Q: An arginine juts from a loop of the target, a CopZ family metallochaperone from Pseudomonadota, and meets two glutamates of an 80-residue minibinder.

The target is: MSEIKLEVTGMTCQHCVRAVTQALESTPGVDKAEVDLKSGTAVVHGQAEPDKLIAAIKEEGYDAKMQGGDLSYVLLYTSPGCPDCAAVKRYLEVHSIAYEERDVTAPGVAEEAKSRYGVRVAPITVINGDVLYGTFAEQKPRLNAAFGG

The starting binder is: SEKELKEEYKEEIERLILEATEENLDEIEDKIDSLIEKMSGEKITKEERRIFRKAMIENPEDPAKLYYYYPFKIYWALNN

Predicted structure:
Amino acid sequence: MSEIKLEVTGMTCQHCVRAVTQALESTPGVDKAEVDLKSGTAVVHGQAEPDKLIAAIKEEGYDAKMQGGDLSYVLLYTSPGCPDCAAVKRYLEVHSIAYEERDVTAPGVAEEAKSRYGVRVAPITVINGDVLYGTFAEQKPRLNAAFGG
Amino acid sequence: SEKELKEEYKEEIERLILEATEENLDEIEDKIDSLIEKMSGEKITKEERRIFRKAMIENPEDPAKLYYYYPFKIYWALNN
Repeated sequence: MSEIKLEVTGMTCQHCVRAVTQALESTPGVDKAEVDLKSGTAVVHGQAEPDKLIAAIKEEGYDAKMQGGDLSYVLLYTSPGCPDCAAVKRYLEVHSIAYEERDVTAPGVAEEAKSRYGVRVAPITVINGDVLYGTFAEQKPRLNAAFGG
Repeated sequence: SEKELKEEYKEEIERLILEATEENLDEIEDKIDSLIEKMSGEKITKEERRIFRKAMIENPEDPAKLYYYYPFKIYWALNN
């Protein structure tokens, strides 16, 4: 059983806490979610993917990221031989940013990207549930804002 | 065969990318979009077309790599 800690922004009352808790516990792989209003944090127990947890919270109207301030959960959808995909990977590696890579040619991956983010062209960079797409040159200013400034 | 037909579409798309210039880009993209529509049954969106055009301009020396900018459409047409 793993533990994932999230920072949740925008909760102002106990109704918000209940909404976030229910959304997290409805996410596949979650055993229990403990949400604290005063600290703005959620602790999730289970085997859930961080991007799904963050997406669930955002669907409820709140913002979320991995706890720790400097930690980001980064998901990168790539296609084999894609030059802009290679450029995004190089950027993340040069900045020592950990990321999970998903190959859009693998079963179900292209459908996942389309259904969650509405994008069908790699590279697709998801940072704590926020999606970036387009060429590397188009993504770079937003990557700089997120990681390097 | 279906595999041979898909390879013909790939080759034609690659050839069209090599023919692209600033002057004929709309015509080239119309032809590429038509081939992808035949392969997949889905139209290319305005945003996808914009991304592909920018990628073609930025990566002029390797058209086979630009083929992978349409992974969802080409993947479906070539593997489904």

How are substitutions in the binder judged?

A: Every structure is a computed prediction, and every outcome is calculated from its interface rather than measured.

Q: The first candidate changes lysine 43 to asparagine, glutamate 48 to aspartate, arginine 50 to methionine and tyrosine 68 to tryptophan. What do the originals touch, and what happens?

A: Lys43 and Glu48 engage target Arg120, Arg50 pairs with target Glu138, and Tyr68 lies along target Ser79 to Gly81. Predicted affinity falls, and no reliable pose emerges. Disrupted salt bridges may contribute.

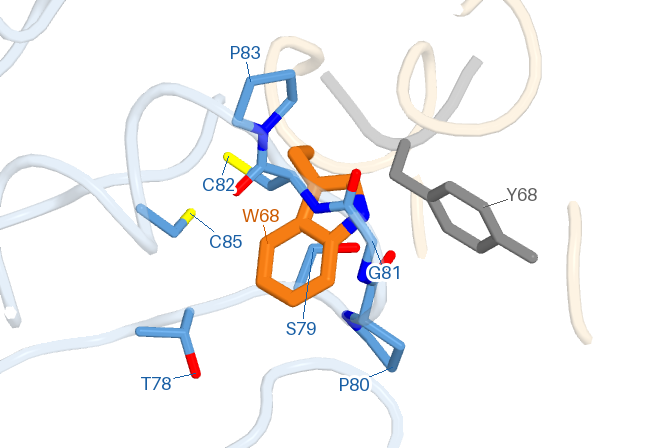
Tyrosine 68 to tryptophan, overlaid on the parent pose near Pro80 and Gly81, with the old side chain gray, the new orange and target residues blue. Each close-up shows one of several predicted models, with close polar atoms joined by dashes; only those that persist from model to model count as bonds in the text.

Q: What about arginine 50 to histidine, lysine 54 to histidine, lysine 65 to serine and phenylalanine 72 to valine? The first two contact target Glu138, Lys65 meets target Pro83, and Phe72 sits against target Ala110, Ala113, Val119 and Arg120.

A: This set is expected to hurt. Its placement is uncertain, perhaps because shorter side chains cannot reach those partners.

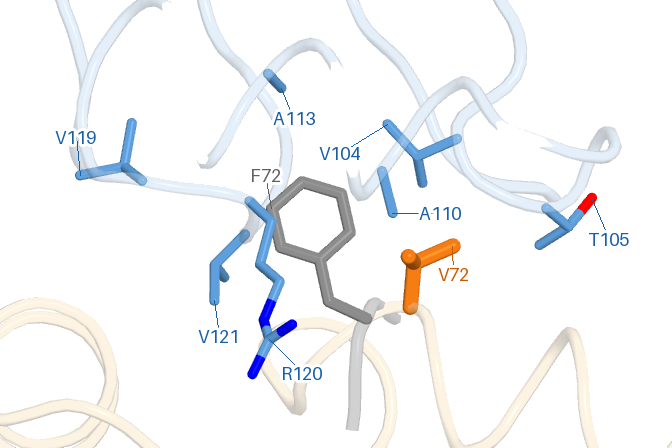
Phenylalanine 72 to valine, beside target Ala110, Ala113 and Val119.

Q: And glutamate 58 to glutamine with phenylalanine 72 to leucine? Glu58 lies near the like-charged target Asp84, while Phe72 occupies that largely nonpolar patch.

A: The candidate is predicted to bind worse and has no dependable pose. Losing the ring may outweigh any relief from repulsion.

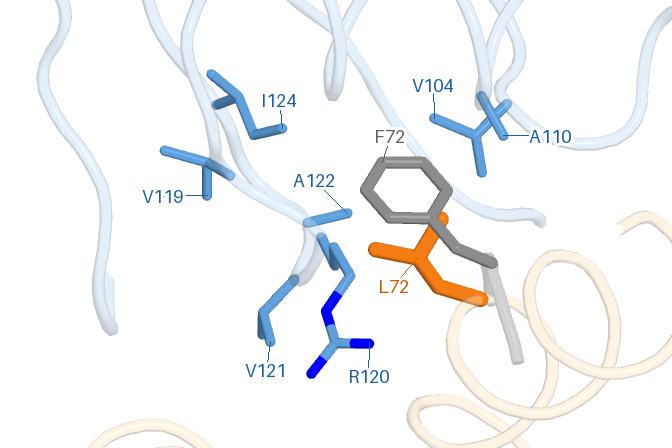
Phenylalanine 72 to leucine, among target Val104, Ala110 and Val121.

Q: Glu42 forms a salt bridge with target Arg120, and Glu47 rests on target Tyr133. How do glutamate 42 to lysine and glutamate 47 to aspartate fare?

A: Predicted affinity falls. The new contacts are unresolved, but lysine would plausibly repel the arginine.

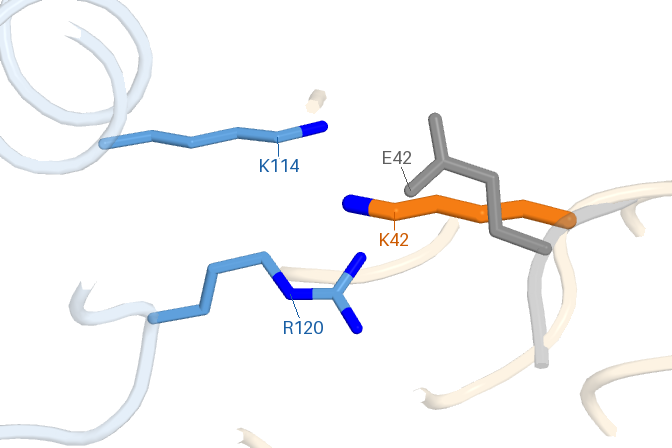
Glutamate 42 to lysine, overlaid on the parent pose near target Lys114 and Arg120.

Q: In helix 4, Lys73 grazes target Arg120 and Tyr75 leans on target Thr105. What of lysine 73 to leucine with tyrosine 75 to phenylalanine?

A: Predicted affinity rises, and this becomes the parent sequence. Leu73 settles against Arg120, while Phe75 keeps the Thr105 contact. Leucine probably suits the arginine's hydrocarbon stem better than another positive charge does, though neither substitution is isolated.

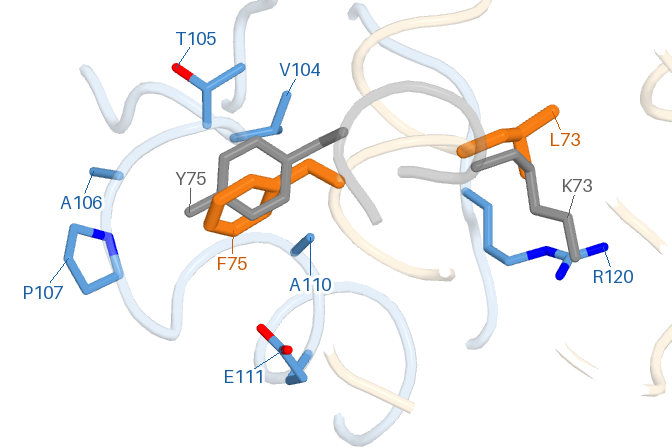
Lysine 73 to leucine and tyrosine 75 to phenylalanine, with target Arg120 and Thr105.

Q: Next are proline 71 to arginine and tryptophan 76 to leucine. Pro71 now only brushes target Ser79, and Trp76 covers target Glu111, Lys114 and Arg120. What follows?

A: The pair is predicted to bind far better and joins the parent sequence. Arg71 hydrogen-bonds to target Ser79 and the Pro80 backbone, and lies against Thr105. Leu76 keeps tryptophan's partners and adds target Ala110. Arginine offers reach and donors that proline lacks, and leucine may fit more snugly.

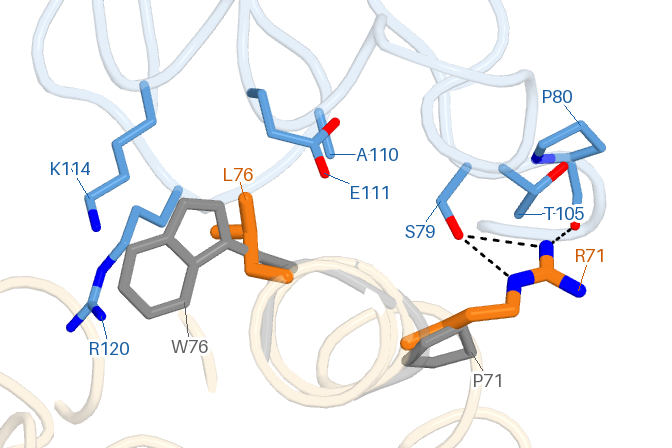
Proline 71 to arginine and tryptophan 76 to leucine, with target Ser79, Pro80 and Ala110.

Q: How about tyrosine 68 to threonine and phenylalanine 75 to asparagine? Their rings cover target Pro80 to Cys82 and Thr105, respectively.

A: Together they are expected to hurt. Thr68 loses Pro80, and binder Arg71 loses its bond to target Ser79. Asn75 hydrogen-bonds to the target's Val104 backbone, apparently too little to replace the ring packing.

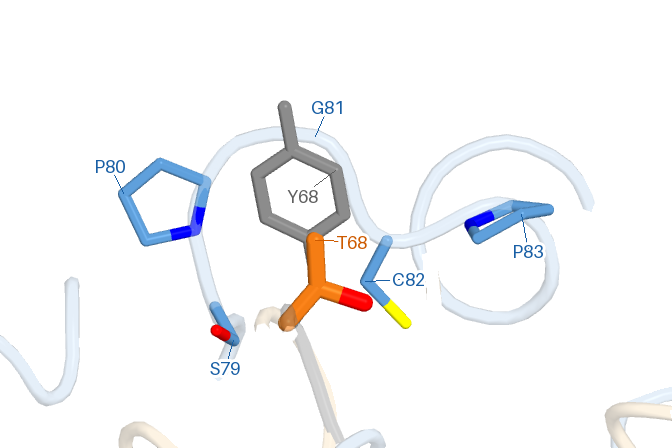
Tyrosine 68 to threonine, along target Pro80, Gly81 and Cys82.

Q: Glu42 now pairs with target Lys114 and Arg120, and Arg71 bonds to target Ser79 and Pro80. What comes of glutamate 42 to arginine with arginine 71 to serine?

A: Predicted affinity falls steeply, leaving no trustworthy pose. The reversed charge likely repels both partners, and serine may be too short for arginine's bonds.

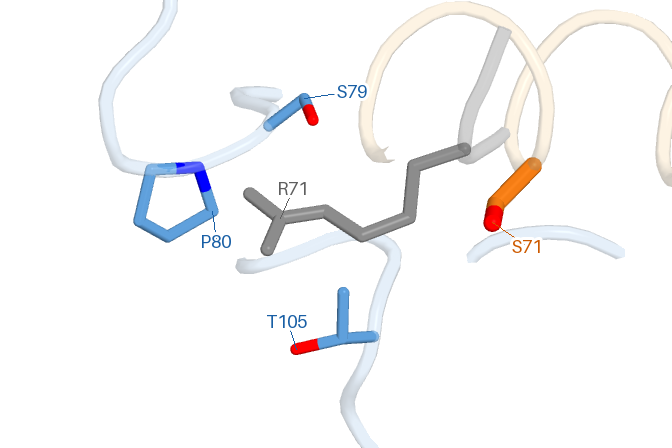
Arginine 71 to serine, overlaid on the parent pose near target Ser79, Pro80 and Thr105.

Q: Consider glutamate 42 to methionine, isoleucine 44 to leucine, glutamate 48 to glutamine and alanine 55 to leucine. Both glutamates pair with target Arg120, which Ile44 skims, and Ala55 just reaches target Asp84 and Thr135.

A: That candidate is predicted to bind much worse. It cannot be placed reliably, but neutralizing both acids is a plausible cause.

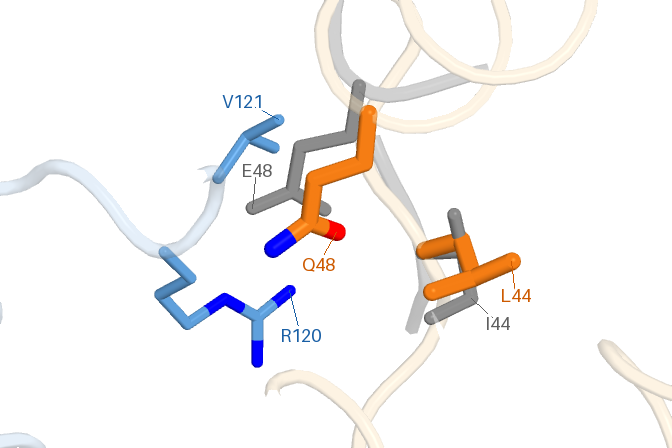
Glutamate 48 to glutamine and isoleucine 44 to leucine, overlaid on the parent pose near target Arg120 and Val121.

Q: What about glutamate 58 to lysine, tyrosine 68 to phenylalanine, arginine 71 to lysine and leucine 73 to valine? Glu58 neighbors target Asp84, Tyr68 and Arg71 hold the target's Ser79 loop, and Leu73 meets target Arg120.

A: These are expected to hurt badly. With no credible pose, contacts cannot explain why.

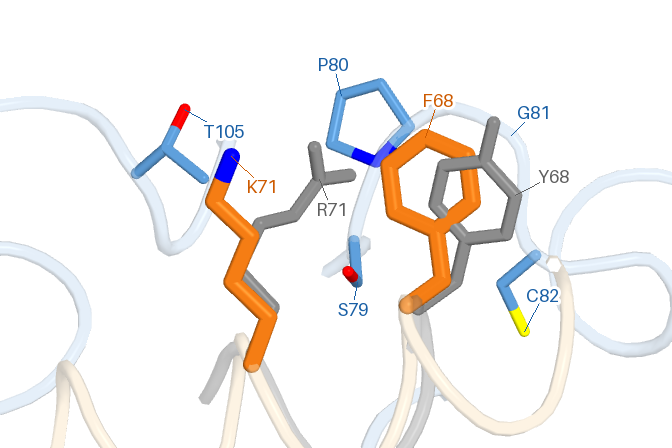
Tyrosine 68 to phenylalanine and arginine 71 to lysine, overlaid on the parent pose near target Ser79 and Pro80.

Q: Phe72 nestles among target Val104, Ala110, Arg120, Val121, Ala122 and Ile124, and Leu76 touches target Ala110, Glu111, Lys114 and Arg120. What do phenylalanine 72 to alanine and leucine 76 to isoleucine do?

A: Predicted affinity falls sharply. Ala72 retains only Val104, and Ile76 only Ala110, which suggests an underfilled hydrophobic pocket.

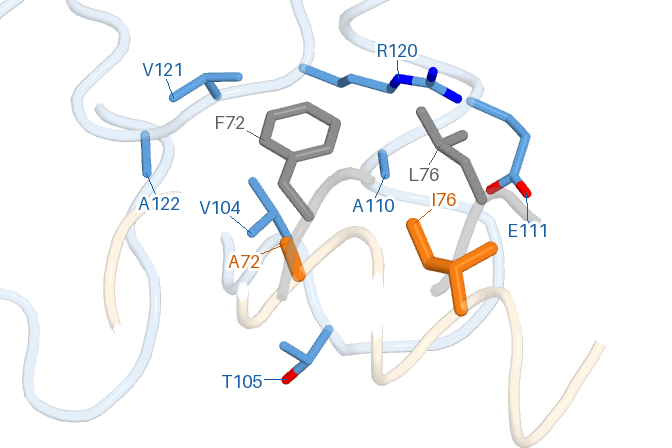
Phenylalanine 72 to alanine and leucine 76 to isoleucine, with target Val104 and Ala110.

Q: And arginine 71 to aspartate with phenylalanine 72 to tryptophan, where the originals engage the target's Ser79 loop and that pocket?

A: This one is predicted to bind far worse. Trp72 keeps the pocket contacts and adds target Ala113, but Asp71 hardly reaches the loop, and binder Tyr68 loses its backbone bond there. The lost hydrogen bonds seem the likelier cause, though tryptophan's bulk may contribute.

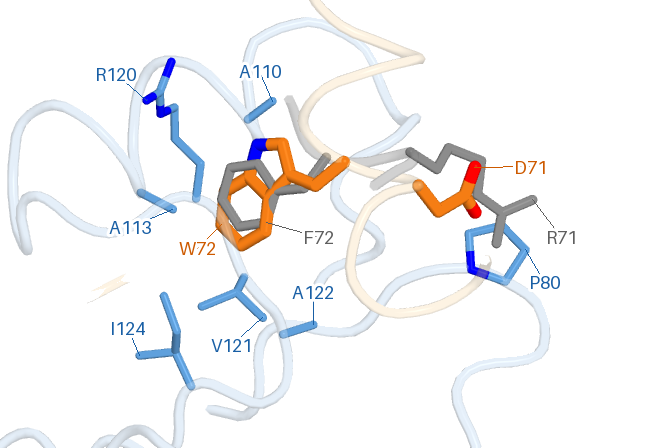
Arginine 71 to aspartate and phenylalanine 72 to tryptophan, with target Pro80, Ala113 and Val121.

Q: Ile44 lightly touches target Arg120, while Glu48 pairs with it and contacts target Val121. How does isoleucine 44 to tyrosine with glutamate 48 to valine turn out?

A: It is expected to hurt greatly. The pose is unresolved, so the missing salt bridge is only a suspect.

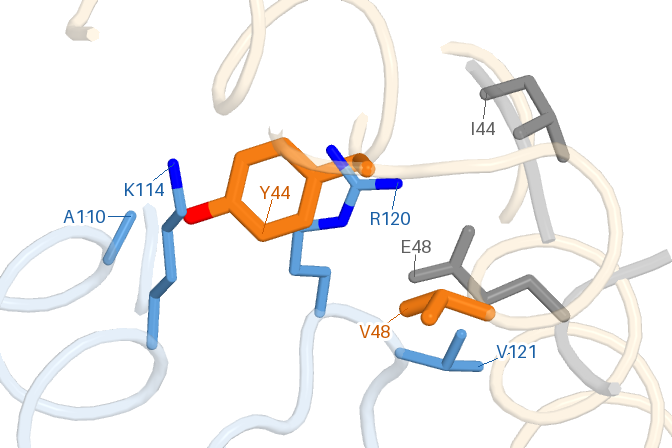
Isoleucine 44 to tyrosine and glutamate 48 to valine, overlaid on the parent pose near target Arg120 and Val121.

Q: Take arginine 50 to lysine, glutamate 58 to glutamine, tyrosine 68 to valine and arginine 71 to glutamine. Arg50 pairs with target Glu138, Glu58 sits near target Asp84, and the others bond to target Ser79.

A: Predicted affinity falls. Lys50 has no lasting contact, and Val68 and Gln71 both let go of Ser79 and Pro80. New bonds may soften the loss: Gln58 to target Thr135, Glu47 to target Tyr133, and Lys54 to target Glu138.

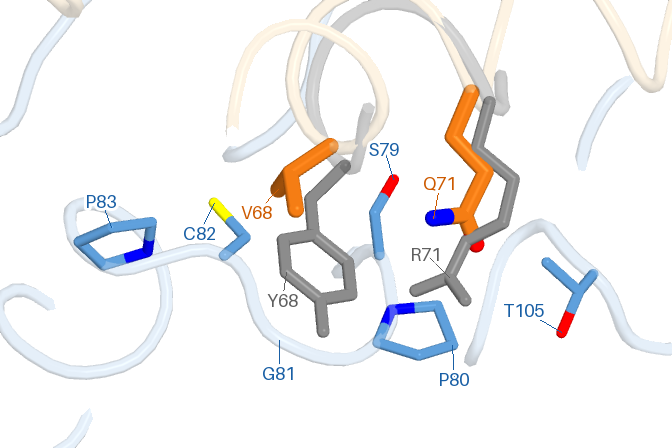
Tyrosine 68 to valine and arginine 71 to glutamine, with target Ser79, Gly81 and Thr105.

Q: What of glutamate 42 to tyrosine and tyrosine 69 to glutamate? Glu42 bridges target Lys114 and Arg120, while Tyr69 covers target Cys82 and Pro83 and hydrogen-bonds to Asp84.

A: The candidate is predicted to bind much worse, without a convincing pose. It probably forfeits salt bridges while setting an acid against Asp84.

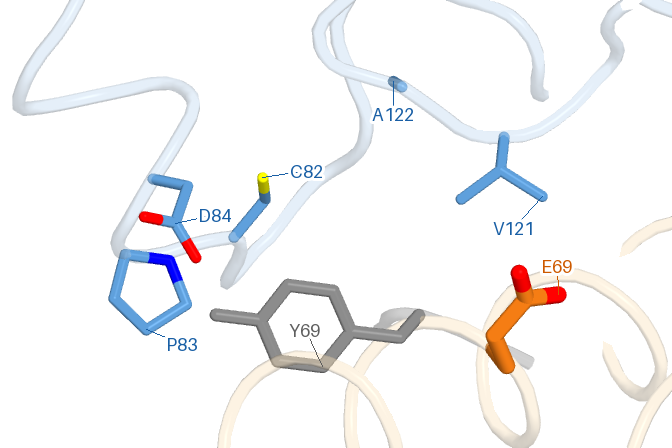
Tyrosine 69 to glutamate, near target Cys82, Pro83 and Asp84.

Q: And glutamate 14 to lysine, glutamate 19 to lysine, leucine 25 to lysine and phenylalanine 75 to tyrosine? The first three, in helices 1 and 2, have no stable target contact; Phe75 rests on target Thr105.

A: These are expected to help, and all enter the parent sequence. The lysines stay off the interface, Tyr75 keeps Thr105, and binder Phe72 gains target Ala113. Those contacts do not clearly explain the improvement.

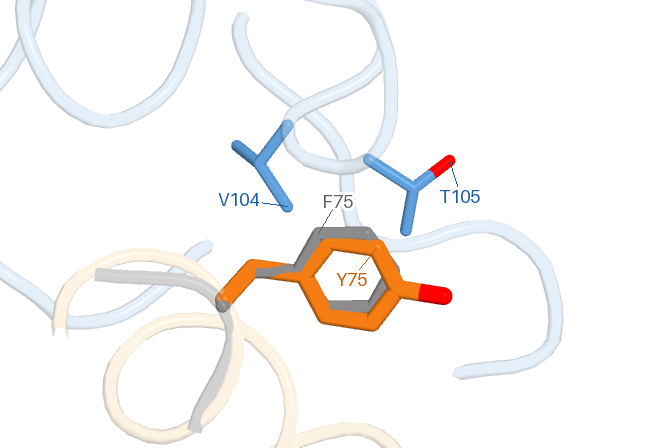
Phenylalanine 75 to tyrosine, beside target Val104 and Thr105.

Q: Which design is best overall?

A: That last candidate, which is predicted to bind far better than the start. It carries Lys14, Lys19, Lys25, Arg71, Leu73 and Leu76, with Tyr75 restored.

Its sequence is: SEKELKEEYKEEIKRLILKATEENKDEIEDKIDSLIEKMSGEKITKEERRIFRKAMIENPEDPAKLYYYYRFLIYLALNN

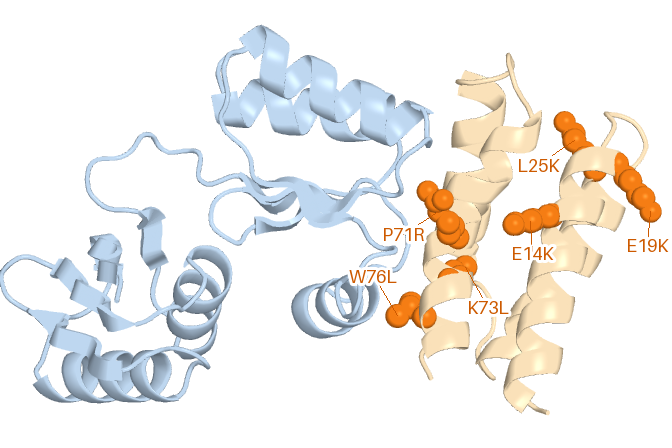
The whole final complex, with the target pale blue, the binder pale orange and side chains that differ from the start as orange spheres.

Q: So what does this target want from a binder?

A: The predictions favor surrounding target Arg120 with acids at binder positions 42 and 48 and leucines at 73 and 76, with Phe72 filling the adjoining pocket. Along target Ser79 to Asp84, they favor a long hydrogen-bond donor, Arg71, alongside Tyr68 and Tyr69. Binder Arg50 complements target Glu138, and either tyrosine or phenylalanine at 75 suits target Thr105.

Because the substitutions come in groups, each preference is an inference. Still, the predictions argue against neutralizing or reversing those two acids, shrinking Phe72, replacing Arg71, or putting an acid at position 69.